# Tuning a small helical binder against an ASCH domain protein

The starting design is a 66-residue minibinder that lays two helices across a loop-rich face of its target, an ASCH domain-containing protein from Streptomyces.

Target sequence: MGASRMSVATLPGGDWIRGITIRQPWATCILAGKNPENRPVHWPWRGRVLIHAGKKKPEPAVLRDPLVAPAIRGRELHLGAVIGVARLTGCHLDQGPEQCTSPWAERGAHHLVLADVQELALPVPATGALPAWKPTPDLLVQVFQQLPDFRP

Starting binder: NNEREERRAYLEDFLEDVQNEYEGNLEIAKEAKAEGASEEQMQAYANSARGYERLIAKIKDQIAAL

Modelled complex:
């Protein structure tokens, strides 16, 4: 079969790394297995990502959510810091509950598919931006020191 | 009334976040172009930018209707 491959929007080059900022408690939920991450608009790129917990304090009602509460139990909700890494492997519009059974999936949202999520032992303070941002070399050194296999 | 004022505040905050995402996406696209992104990749960035533009316009319409 000589079928060609699908055209997929990706980052140019294989070693592009971006921080992505996520409001707590959702960033910590990712460390606990939350997948997908939900966005209002399709993301056209893929690659290695630093999971950055934003500086905004979590909404108290969200902390009591029956899905969220067990995920964050025993975990510190760091603010303004990179708390983990992952690979962003896909983005698709919600296909409904029959096609995606994750309790974390928002109906009608675009779903960022994350793989190989790894927690940093020592969160690294950083200022982020939406939707994603270019990490400084110093930040990358600190991340790679903790997670050398994440290095491209 | 207070409900209208609360709705306006919510929408204005959401609009600000979406506008920031839009601008960040434009910067990512510019970097990708400078690094040699293919025509297909650049079209995907353009489609995403159009998505942000539509969402921003929708939020602005909702604010104007209050």

The binder's first helix pairs acidic side chains with target R18, R39 and K56, while its second lies along the target loop from P40 to W45. Every structure and binding effect here is a computational estimate, plausible but unmeasured. Replacements are all in the binder, and each variant is compared with the baseline, the best design so far.

## Y to V at position 52

Binder Y52 rests against target V41. Which way does predicted affinity move with valine? Downward. V52 still reaches that residue, but binder E31 and E35 lose their packing against target W16, suggesting the ring helps seat the helices.

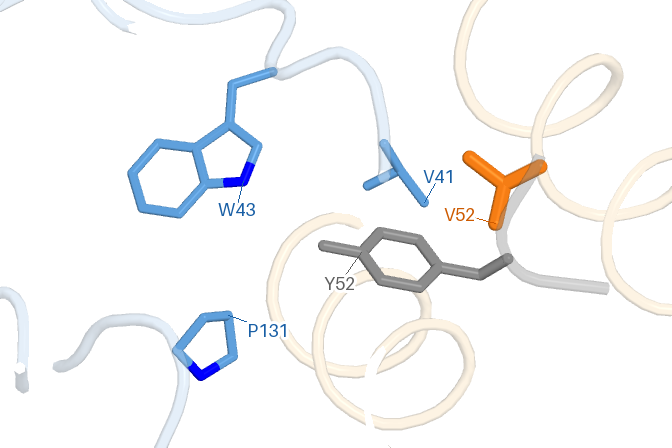
Y to V at position 52, with the old side chain gray, the new one orange, and target V41, W43 and P131 blue. Only one of the repeated predictions is pictured each time, with dashes for its possible hydrogen bonds; only those that persist from model to model count as bonds in the text.

## E to Y at position 21, Y to F at position 52

Binder E21 forms a salt bridge with target R39 and touches P131; binder Y52 meets target V41. Gain, loss or no change? A large predicted loss, with no reliable placement of the binder. Either replacement could be responsible.

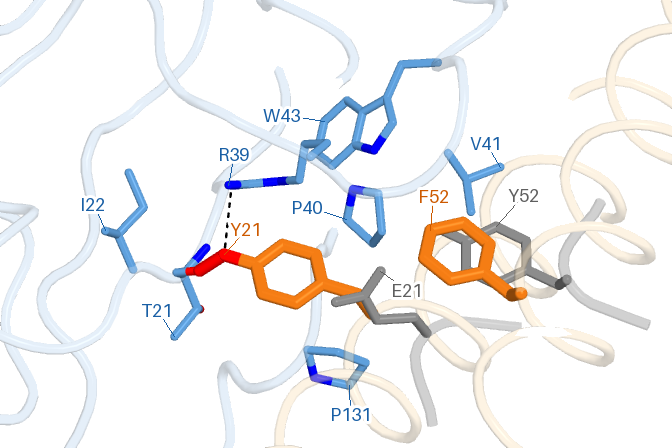
E to Y at position 21 and Y to F at position 52, with target R39, V41 and W43.

## E to W at position 35

Binder E35 lies against target W16 and hydrogen-bonds to it. Does tryptophan weaken or strengthen the modelled association? It strengthens it, and joins the baseline. W35 settles on target P12, while binder E31 gains a salt bridge to target K134. Aromatic rings stack well on proline, which may explain the gain.

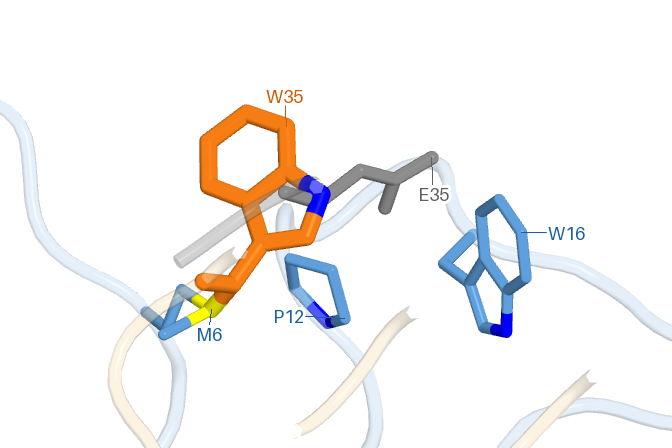
E to W at position 35, with target M6, P12 and W16.

## G to S at position 24

Binder G24 only grazes target A132. Is the serine variant predicted to bind more strongly? Yes, and it becomes the baseline. S24 nestles against target L130 and A132, hydrogen-bonding to the latter's backbone. That small polar anchor apparently outweighs a lost salt bridge between binder D17 and target K56.

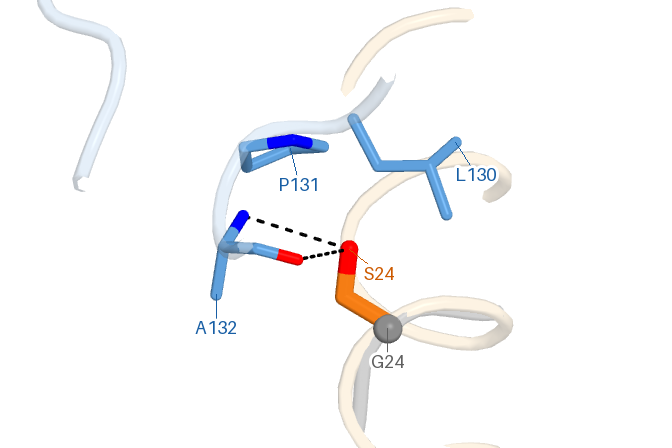
G to S at position 24, with target L130, P131 and A132.

## Q to V at position 41, A to F at position 44

Binder Q41 touches target P12, and binder A44 brushes target P44. Where does predicted affinity go? Sharply down, and no convincing bound arrangement emerges. Phenylalanine may crowd the loop, or valine may suit the helix poorly.

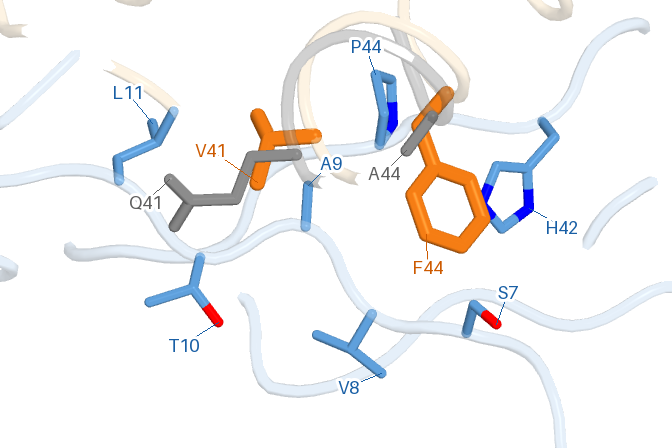
Q to V at position 41 and A to F at position 44, with target T10, H42 and P44.

## N to M at position 20

Binder N20 lies against target L130 and P131. Does methionine bring a gain, a loss or no change? Essentially no predicted change, so asparagine stays. M20 meets the same residues, suggesting that extra hydrophobicity buys little here.

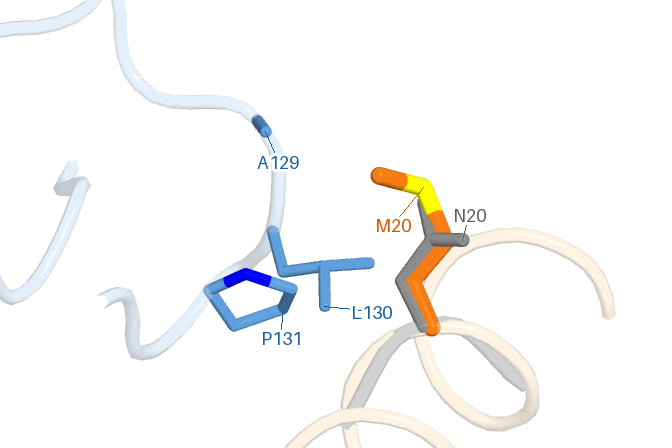
N to M at position 20, with target L130 and P131.

## Y to M at position 52

In this baseline, binder Y52 touches target V41 and hydrogen-bonds to target W43. Does methionine weaken or strengthen predicted binding? It weakens it greatly. M52 keeps the packing but not the bond, and binder N25 loses its bond to target W45. As with valine, hydrophobic contact alone seems insufficient.

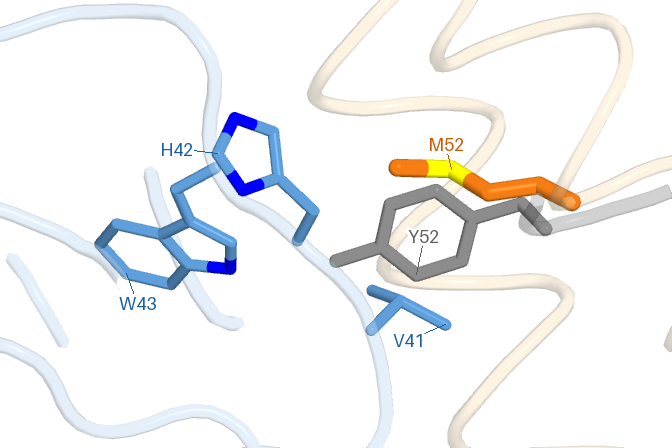
Y to M at position 52, with target V41, H42 and W43.

## E to V at position 21

Binder E21 pairs with target R39 beside P131. Is the valine variant expected to bind more strongly? No, it appears far weaker, with no dependable docking position. A short, uncharged side chain cannot pair with arginine, which is the likely cause.

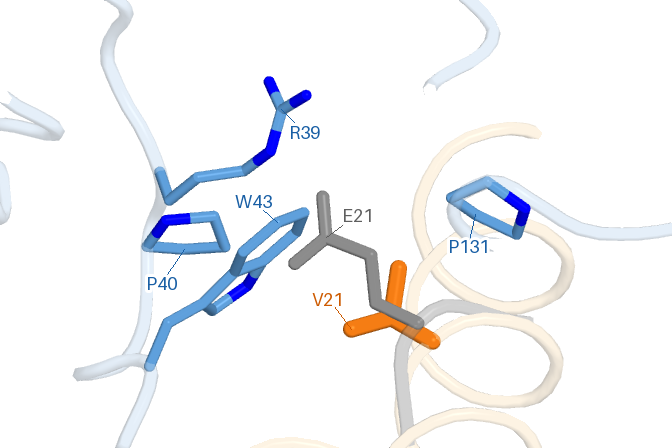
E to V at position 21, laid onto the earlier design's pose, with target R39 and P131.

## Q to K at position 41, L to V at position 55

Binder Q41 contacts target P12, and binder L55 covers target P40 and V41. Which way does computed affinity move? Hardly at all, and the baseline stands. K41 skims target P44, while V55 keeps only target V41. The lost contacts seem dispensable, unless opposing effects cancel.

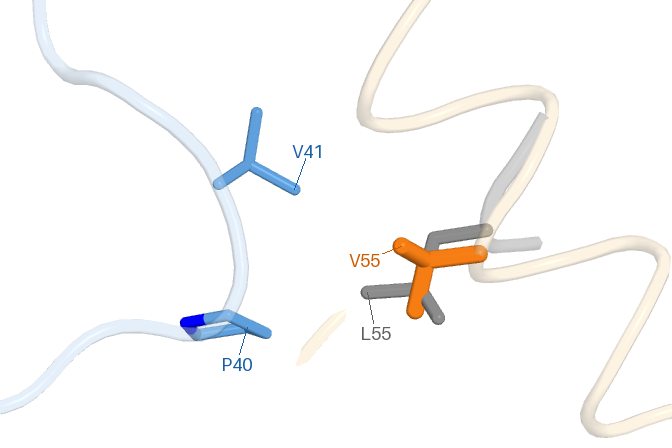
L to V at position 55, with target P40 and V41.

## I to F at position 28

Binder I28 leans on target W16 and W45. Gain, loss or neither from phenylalanine? Neither is predicted, so the baseline holds. F28 reaches target R18, W45, A132 and W133. That broader packing may be offset by two lost polar links, binder N25 to target W45 and binder E31 to target R18.

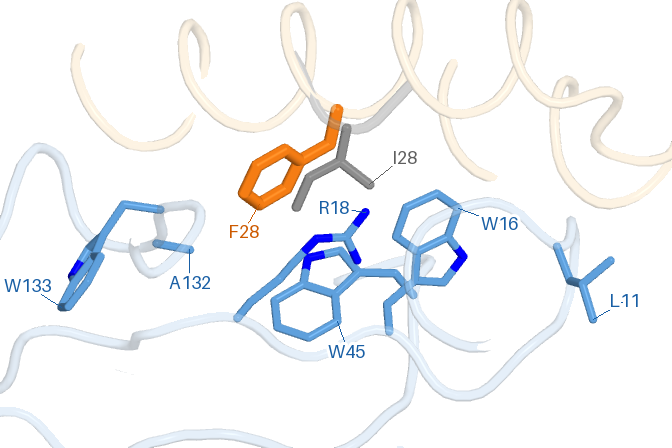
I to F at position 28, with target W16, R18, W45 and W133.

## E to R at position 31

Binder E31 forms salt bridges with target R18 and K134. Does arginine loosen or tighten the modelled association? It loosens it severely, leaving the binder's placement uncertain. A positive charge facing two others is probably repelled.

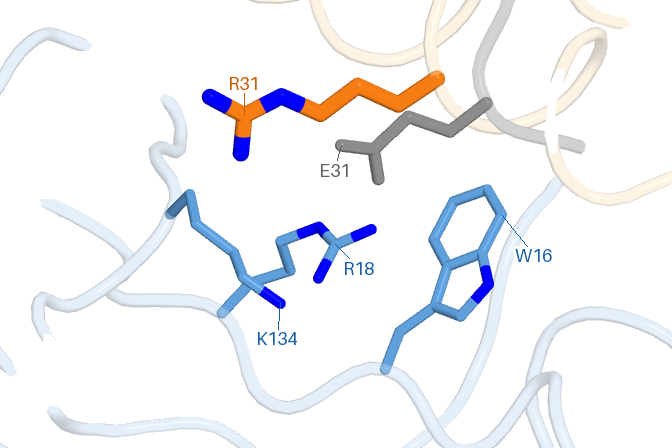
E to R at position 31, with target R18 and K134.

## S to V at position 24

Binder S24 touches target L130 and bonds to the backbone of target A132. Is stronger binding predicted with valine? No, much weaker. V24 contacts target P131 and A132 but has no hydroxyl to make the bond, and its branching may crowd the loop.

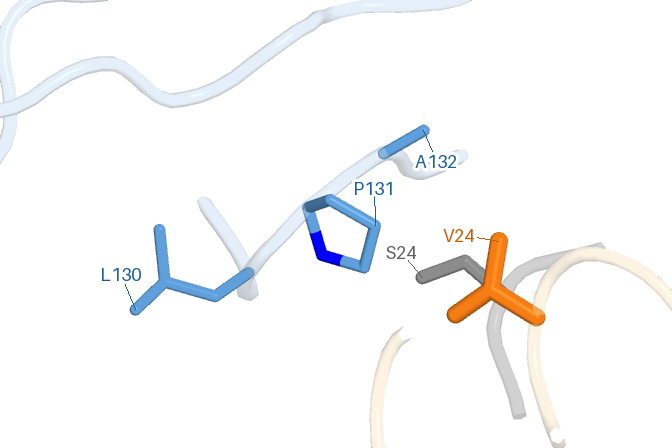
S to V at position 24, with target L130, P131 and A132.

## N to Y at position 20

Binder N20 sits against target L130 and P131. Where does tyrosine take predicted affinity? Steeply downward. Y20 retains only target P131, and binder N25 loses its bond to target W45. Since methionine is tolerated, the rigid, bulky ring may be the trouble.

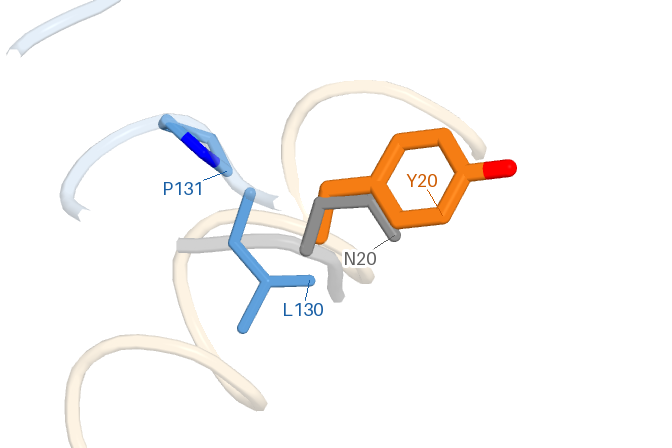
N to Y at position 20, with target L130 and P131.

## E to M at position 21

Binder E21 holds target R39 by charge and rests on target P131. Gain, loss or no change from methionine? A large computed loss. M21 finds no stable partner. It is about as long as glutamate, so the missing charge is the likely problem.

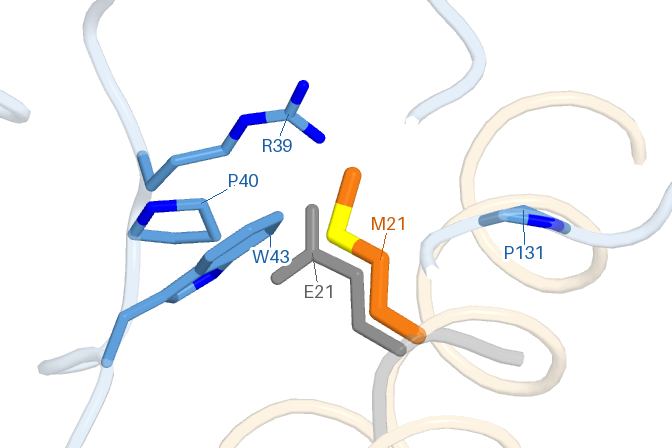
E to M at position 21, with target R39 and P131.

## N to I at position 25

Binder N25 hydrogen-bonds to target W45. Does isoleucine weaken or strengthen the predicted association? It does neither, and is not kept. I25 leans on target P44 instead, apparently an even trade of a polar bond for nonpolar contact.

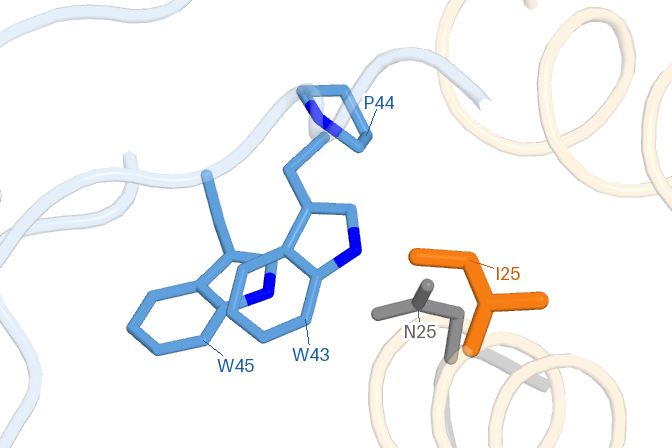
N to I at position 25, with target P44 and W45.

## E to W at position 21, I to D at position 28

Binder E21 engages target R39 and P131, while binder I28 meets target W16 and W45. Is this variant predicted to bind more strongly? No, far more weakly. The binder shifts, with W21 on target L130 and P131, and D28 paired with target R18. Losing the bridge to target R39 fits earlier results, though a charge beside the tryptophans could also hurt.

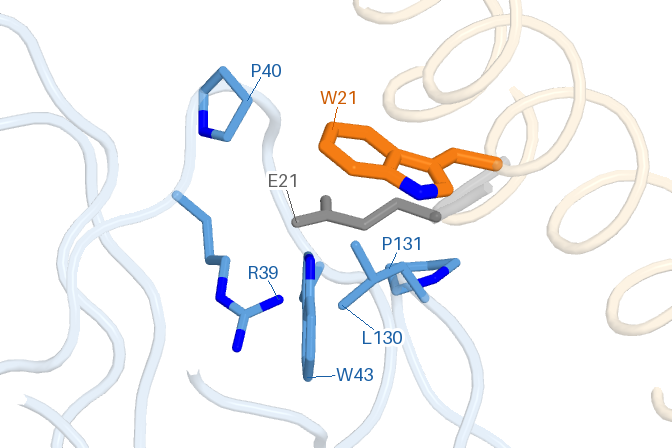
E to W at position 21, with target R39, L130 and P131.

## F to Y at position 14, N to G at position 20

Binder F14 rests on target P40, and binder N20 on target L130 and P131. Which way does expected affinity move? Upward, and both replacements enter the baseline. Y14 and G20 merely brush those same partners. The contacts do not explain the gain, and neither replacement can take sole credit.

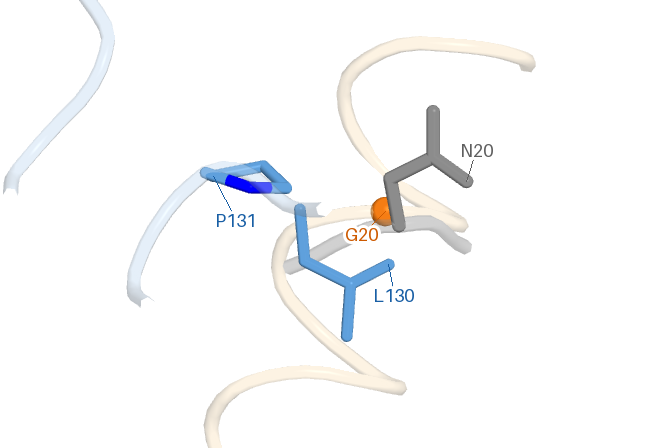
N to G at position 20, with target L130 and P131.

## E to M at position 27, I to F at position 28

Binder E27 scarcely reaches target L130, and binder I28 now rests on target W45. Gain, loss or no change? A predicted gain, so both are kept. M27 lies against target L130, and F28 spans target R18, W45, A132 and W133, at the cost of the same polar links as before. Phenylalanine alone is neutral on an earlier baseline, so methionine's hydrophobic contact may be what helps, alone or in combination.

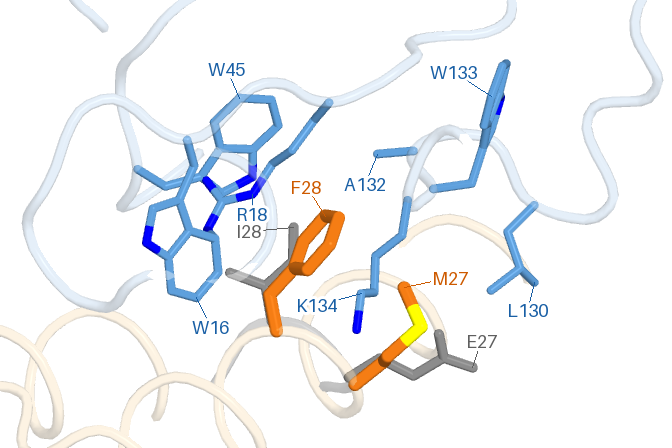
E to M at position 27 and I to F at position 28, with target W45, L130 and W133.

## D to H at position 13

Binder D13 forms a salt bridge with target K56. Does histidine weaken or strengthen modelled binding? Neither, so aspartate stays. H13 makes no lasting target contact, while binder E31 picks up target W16. The bridge seems to contribute little.

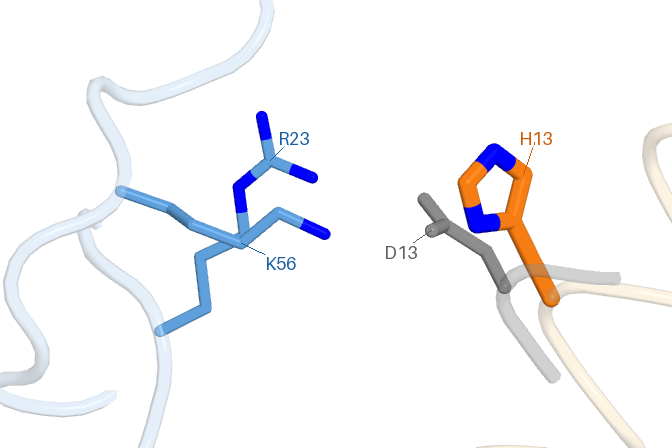
D to H at position 13, with target R23 and K56.

## The resulting design

The best design carries Y14, G20, S24, M27, F28 and W35, and is predicted to bind far better than the start, with a confidently modelled interface.

Final binder: NNEREERRAYLEDYLEDVQGEYESNLMFAKEAKAWGASEEQMQAYANSARGYERLIAKIKDQIAAL

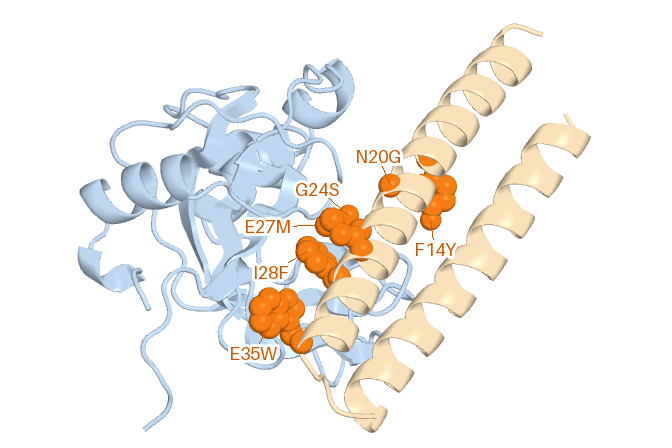
The final complex, with the target pale blue, the binder pale orange, and side chains that differ from the start as orange spheres.

## What this target wants from a binder

The predictions favor a few well-placed polar anchors: glutamate at binder position 21 for target R39, glutamate at 31 near target K134 and R18, serine at 24 for the backbone of target A132, and tyrosine at 52 for target V41 and W43.

Around these, they favor hydrophobic packing: tryptophan at 35 on target P12, and methionine at 27 together with phenylalanine at 28 across target L130, W45 and W133. Binder Y14 and G20 are favored as a pair, for unclear reasons. Binder Y45 and S48 also hold the loop around target P44, though neither is varied.

Binder positions 13 and 25 look more forgiving. The predictions argue against hydrophobic replacements at 21, a positive charge at 31, valine at 24, a bulky ring at 20, and trading the tyrosine at 52 for a nonaromatic side chain.